# Shaping a minibinder for a Vibrio NADH-quinone reductase subunit

A phenylalanine on a strand, with glutamates nearby, marks the site considered here on Vibrio Na(+)-translocating NADH-quinone reductase subunit B. All structures and binding effects described are computed, not measured.

Target sequence: MNLLIESFEGGIYLAYQVIGEQKQLIKDDHQHPMKFLSVNQARDHFSDQGVASAMLVHNSAYDEMCGEHCGSTQPFEIDLKWS

Starting 72-residue minibinder: SPSAAMRRVRRTLRKERRGFPRKVRYVLRQIPRVSEADIDAFVAENAGIDSAEDFFILLFTFVQNKIAALNN

Here is the predicted structure of the unmutated complex.
Amino acid sequence: MNLLIESFEGGIYLAYQVIGEQKQLIKDDHQHPMKFLSVNQARDHFSDQGVASAMLVHNSAYDEMCGEHCGSTQPFEIDLKWS
Amino acid sequence: SPSAAMRRVRRTLRKERRGFPRKVRYVLRQIPRVSEADIDAFVAENAGIDSAEDFFILLFTFVQNKIAALNN
Repeated sequence: MNLLIESFEGGIYLAYQVIGEQKQLIKDDHQHPMKFLSVNQARDHFSDQGVASAMLVHNSAYDEMCGEHCGSTQPFEIDLKWS
Repeated sequence: SPSAAMRRVRRTLRKERRGFPRKVRYVLRQIPRVSEADIDAFVAENAGIDSAEDFFILLFTFVQNKIAALNN
């Protein structure tokens, strides 16, 4: 399983399973987006699911509301090294 | 731009909780590779979602995947 962890609204993290060029949002039992309060909480949740890679995305689409003063025009990924 | 369109969609969803607003459909039609069939399928798959925030997260993911397909 290859994961992408992305911050949303500055207070929660979403998890995606990367499949080829697509990402599939990980959902709870009620088909809502699964939400984590921290990267560590997400790590604990996935710790027993055979994660081959996990990347954290910075400069999400929500950062557009902060404007261009953040100095970055592209999101970038950091290896969380969960495996 | 796709980013501006999505900000308008988010504001619309926050104001209106019932159904899928016509303005949202109009905006989505402007995005390449988003067909009426795609929109109908998305709405049907997510009809039970009554949270505007959750619906937007699902919709944003859908749009991001369509845009990613255009770049490949």

Each round mutates the current lead, meaning the best design so far. Target residues are labelled as such; all others belong to the binder.

## Round 1: S3A and F56I

What follows from S3A near the N-terminus and F56I in helix 4?

Result: The pair is predicted to be harmless, and the start remains the current lead. Position 3 only grazes the target either way. I56 loses the packing F56 made against target F8, and F60 leaves target A61, suggesting that neither contact is essential here.

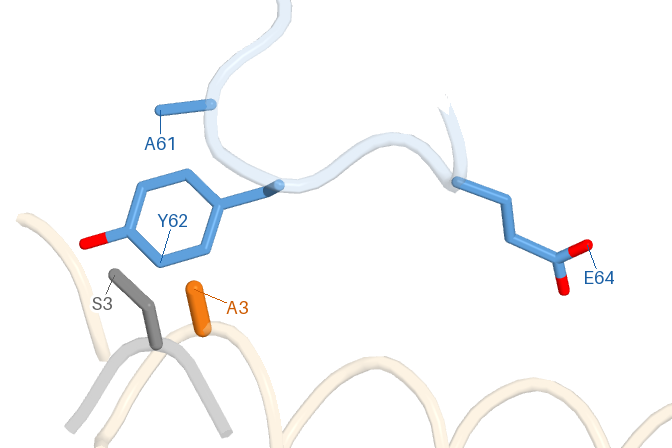
S3A is shown near target A61, Y62 and E64, with the old side chain gray, the new one orange and target residues blue. Here and below, any dashes link polar atoms that lie close in one sampled model; the text counts only contacts that most of the models share.

## Round 2: R10K and I57Y

How do R10K in helix 1 and I57Y in helix 4 fare?

Result: Predicted binding is about unchanged, so neither is kept. In a shifted pose, K10 hydrogen-bonds to target N59, replacing arginine's salt bridge with target E9. Y57 covers target F8, L14 and P33 as isoleucine did, so this greasy patch apparently accepts a ring.

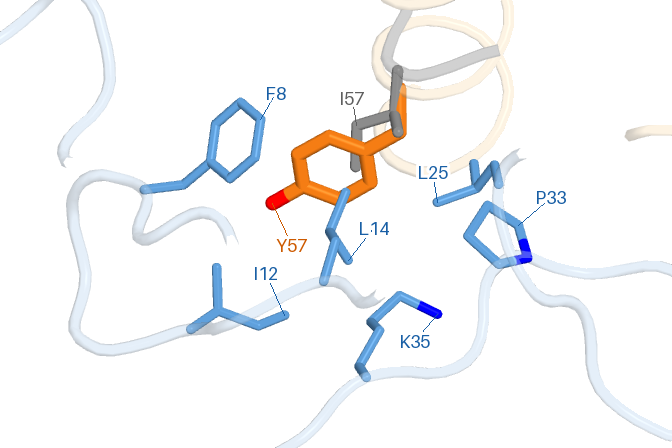
I57Y is shown with target F8, L14 and P33.

## Round 3: G19K and L28R

What happens when G19K in helix 1 and L28R in helix 2 add positive charge?

Result: They are predicted to improve binding greatly, and the variant becomes the current lead. K19 rests against target G10, whereas glycine had no lasting contact; position 28 has none before or after. The pose shifts, breaking R10's salt bridge but bringing F20 onto target F8, E9 and I12. This aromatic packing may explain the gain, though neither mutation can be credited alone.

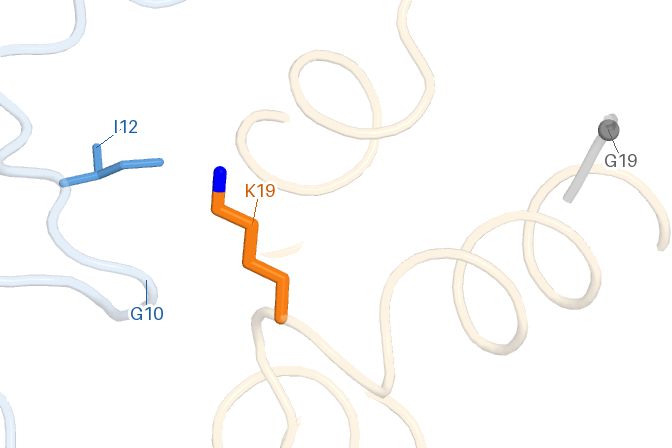
G19K appears beside target G10 and I12, with the old binder laid onto the new pose.

## Round 4: D54F and I57L

How does helix 4 take D54F with I57L?

Result: The pair is predicted to be very harmful and is dropped. In the current lead, D54 hydrogen-bonds to target H32 and forms a salt bridge with target K35, while I57 covers the greasy patch. The variant cannot be placed reliably, so blaming lost polar bonds or poor fit is conjecture.

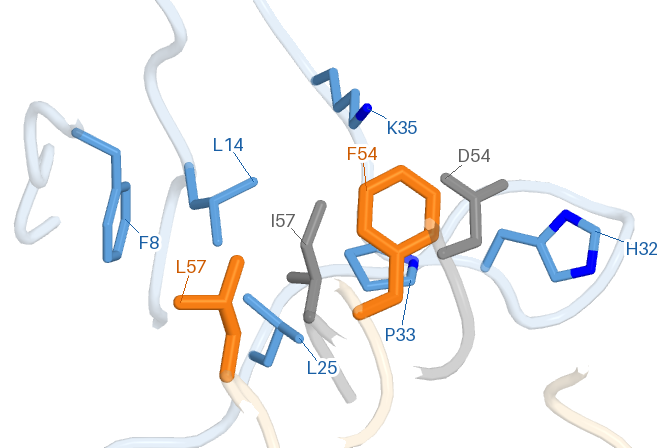
D54F and I57L are shown with target F8, L14, H32, P33 and K35.

## Round 5: R25H and D54W

What about D54W together with R25H in helix 2?

Result: Predicted binding is severely impaired, and the current lead stays. W54 lies against target H32 and P33 but loses aspartate's hydrogen bond and salt bridge. Position 25 hardly engages the target either way, making the bulky tryptophan the likelier cause.

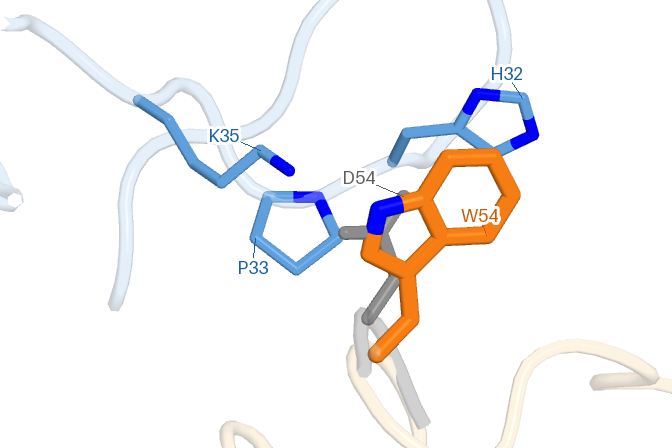
D54W is drawn beside target H32, P33 and K35.

## Round 6: K23Y and E53I

Does removing two charges, through K23Y in helix 2 and E53I in helix 4, matter?

Result: The change is predicted to be neutral and is not kept. In a shifted pose, Y23 retains the backbone hydrogen bond to target E9 but trades lysine's bond with target N59 for bonds with target E6 and S7. I53 loses the salt bridge to target K35. Gains and losses may cancel.

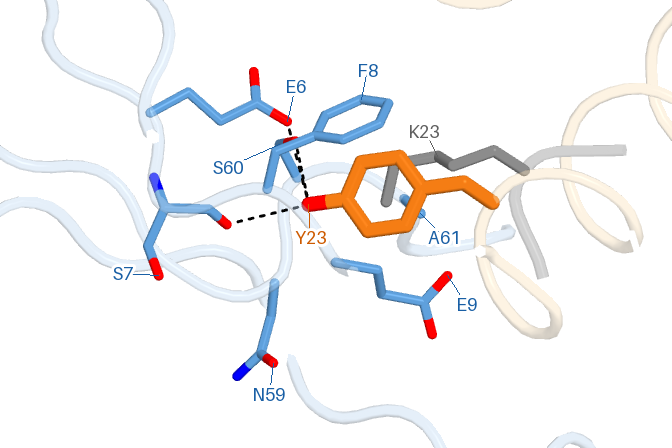
K23Y is shown among target E6, S7, F8, E9 and N59.

## Round 7: L58V and F60I

What comes of shrinking two helix 4 side chains with L58V and F60I?

Result: Together they are predicted to be harmless, leaving the current lead in place. V58 only brushes target K27 and P33, where leucine sat snugly, while I60 still meets target F8. Full bulk seems unnecessary at either position.

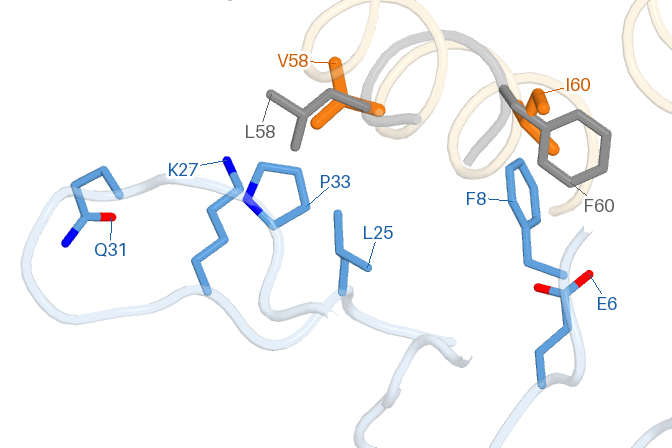
L58V and F60I appear with target F8, L25, K27 and P33.

## Round 8: K23S and Q64R

How does the binder respond to K23S in helix 2 and Q64R in helix 4?

Result: The pair is predicted to be helpful and joins the current lead. S23 gives up lysine's packing and its bond to target N59, but hydrogen-bonds to target E9 through both side chain and backbone. Q64 bonded to target K23; R64 instead forms a salt bridge with target E6 and hydrogen bonds with target Y16 and N59. These gains plausibly outweigh arginine's closeness to the positive target K23, although the mutations' shares cannot be separated.

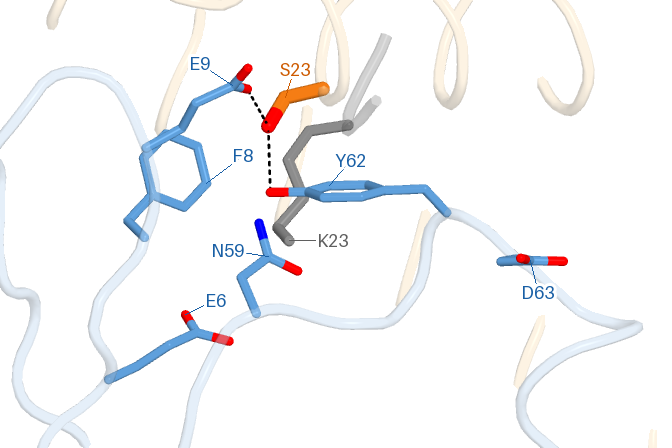
K23S is drawn with target F8, E9 and N59.

## Round 9: F20L and R64Q

What is the effect of F20L in a loop, combined with the reversal R64Q?

Result: This combination is predicted to impair binding sharply and is discarded. L20 still touches target F8 and E9 but, unlike phenylalanine, misses target G10 and I12. Q64 returns to target K23, giving up arginine's polar network. Both losses may contribute.

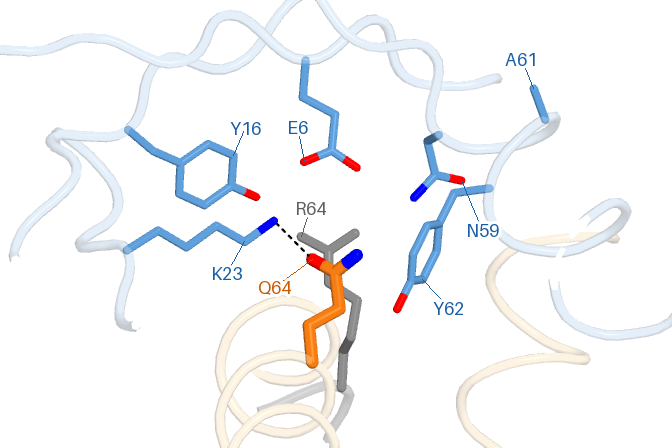
R64Q is shown with target E6, Y16, K23 and N59.

## Round 10: D54L and I57V

Where do D54L and I57V, one helical turn apart, leave the design?

Result: They are predicted to be strongly harmful, and neither is kept. Both residues leave the region around target P33 for another surface, with L54 against target I78 and L80, and V57 against target M65, F76 and I78. The move suggests that the original site suits this pair poorly.

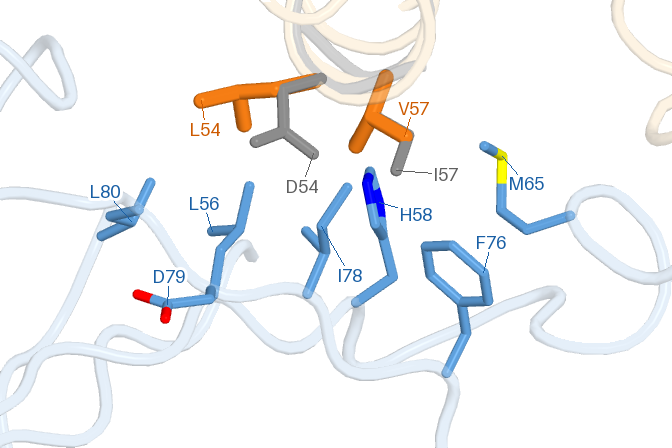
D54L and I57V appear near target M65, F76, I78 and L80, with the old binder laid onto the new pose.

## Round 11: L58A and T61V

Do L58A and T61V, further along helix 4, make a difference?

Result: The prediction is that they are harmless, so the current lead stands. A58 loses most of leucine's contact with target K27 and P33. V61, shaped like threonine but nonpolar, stays against target Y16 and adds target L25, perhaps compensating.

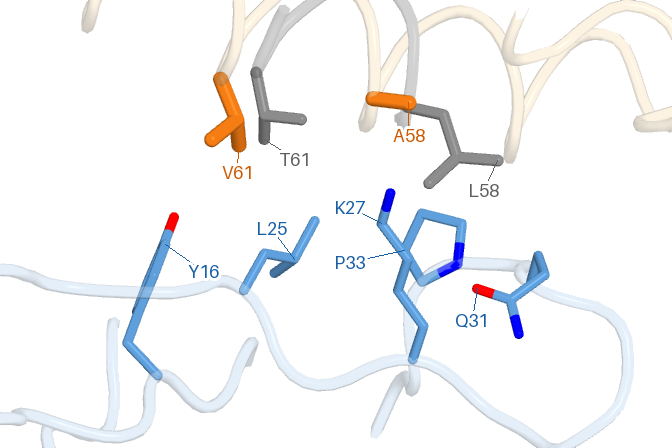
L58A and T61V are drawn with target Y16, L25, K27 and P33.

## Round 12: D54L and T61Y

What if D54L is paired with T61Y?

Result: Binding is predicted to be badly impaired, and the variant is set aside. No dependable pose emerges, so contacts cannot explain the outcome. Leucine cannot make aspartate's polar bonds, and tyrosine might crowd target Y16, where threonine rested.

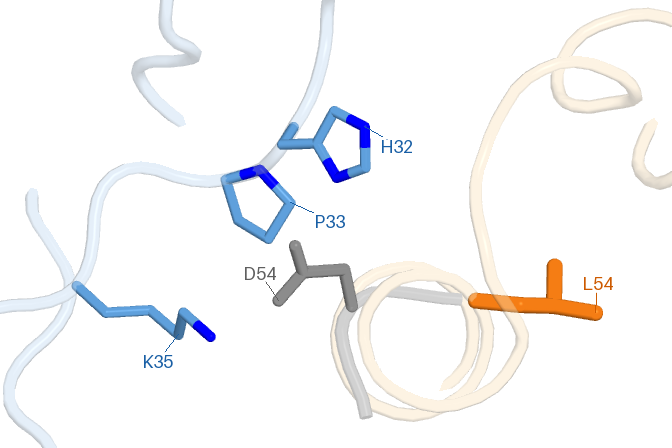
D54L appears near target H32, P33 and K35, with the variant laid onto the earlier design's pose.

## Round 13: S23T and T61V

How do S23T in helix 2 and T61V in helix 4 compare with the current lead?

Result: They are predicted to be neutral and are not adopted. T23 keeps a hydroxyl and serine's bonds to target E9, and gains a bond to target N59 as R64 loses its own. V61 still meets target Y16, so the interface looks largely preserved.

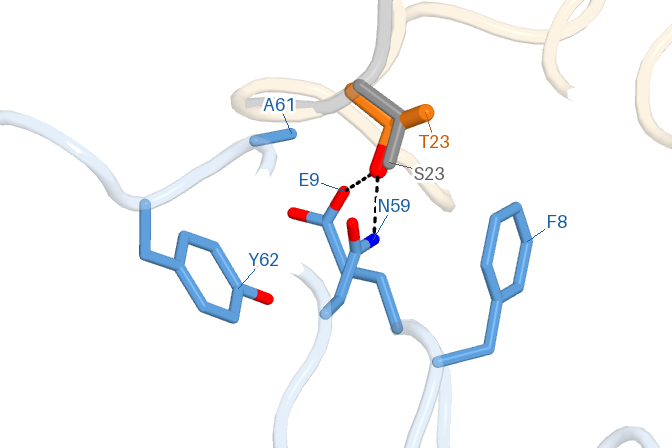
S23T is shown beside target F8, E9 and N59.

## Round 14: D54M and T61L

What do D54M and T61L, both nonpolar replacements in helix 4, do?

Result: This pair is predicted to be harmless, and the current lead is retained. M54 lacks aspartate's polar bonds but lies along target H32, P33 and K35, while L61 exchanges target Y16 for target L14 and L25. The salt bridge thus appears replaceable. Flexible, unbranched methionine may fit where leucine and aromatic rings do not, or L61 may offset a loss.

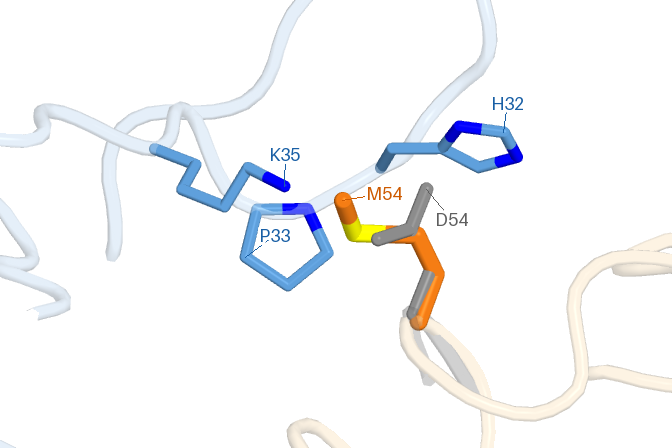
D54M is drawn with target H32, P33 and K35.

## Round 15: Q30N and S51D

What results from Q30N in helix 2 and S51D in a loop?

Result: Predicted binding hardly moves, and neither is carried forward. Before and after, position 30 makes no persistent contact and position 51 only skims target H32, which probably explains the indifference.

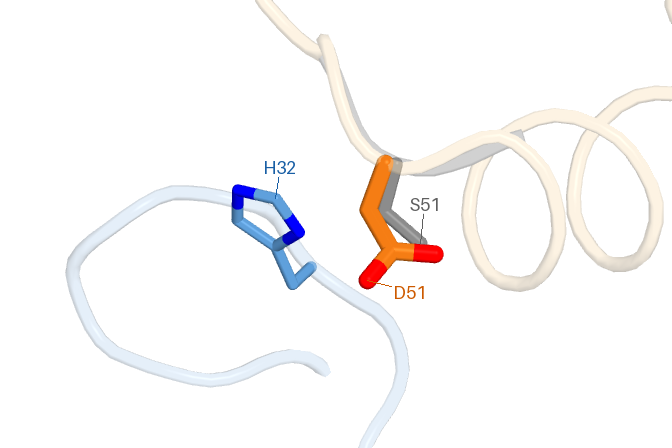
S51D is shown near target H32.

## Round 16: F20R and F60Y

How does the loop mutation F20R fare alongside F60Y in helix 4?

Result: The pair is predicted to be very harmful and is rejected. R20 loses phenylalanine's hold on target F8, E9, G10 and I12, the pose shifts, and neighboring K19 and R22 lose contacts too. Y60 stays on target F8 and hydrogen-bonds to target D63, so position 20 is the likelier cause.

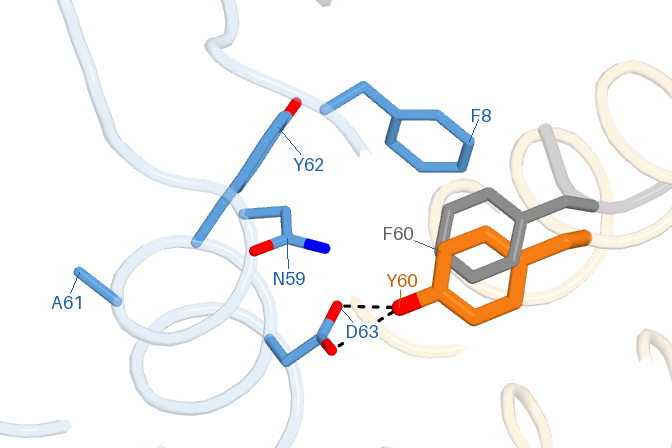
F60Y appears with target F8, N59 and D63.

## The final design

The overall best is the round 8 design, carrying G19K, K23S, L28R and Q64R. It is predicted to bind far better than the start, with a confidently modelled interface.

Final sequence: SPSAAMRRVRRTLRKERRKFPRSVRYVRRQIPRVSEADIDAFVAENAGIDSAEDFFILLFTFVRNKIAALNN

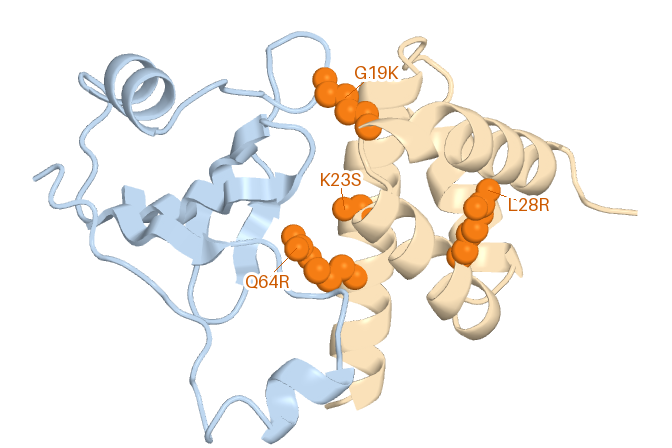
The whole final complex shows the target in pale blue, the binder in pale orange and side chains differing from the start as orange spheres.

## What this target wants

The predictions favor nonpolar packing around target F8, bordered by polar bonds. They favor phenylalanine at position 20 and a sizeable hydrophobic residue such as isoleucine at 57. Serine or threonine at 23 suits target E9, and arginine at 64 reaches target E6, Y16 and N59. K19 and R28 are favored as a pair, though only K19 touches the target.

At 54, aspartate suits target H32 and K35, with methionine tolerated alongside L61. Positions 56, 58 and 60 accept smaller nonpolar side chains, and 61 accepts threonine, valine or leucine.

The predictions argue against leucine or arginine at 20, and against leucine, phenylalanine or tryptophan at 54, with the caution that each was tried only alongside another mutation.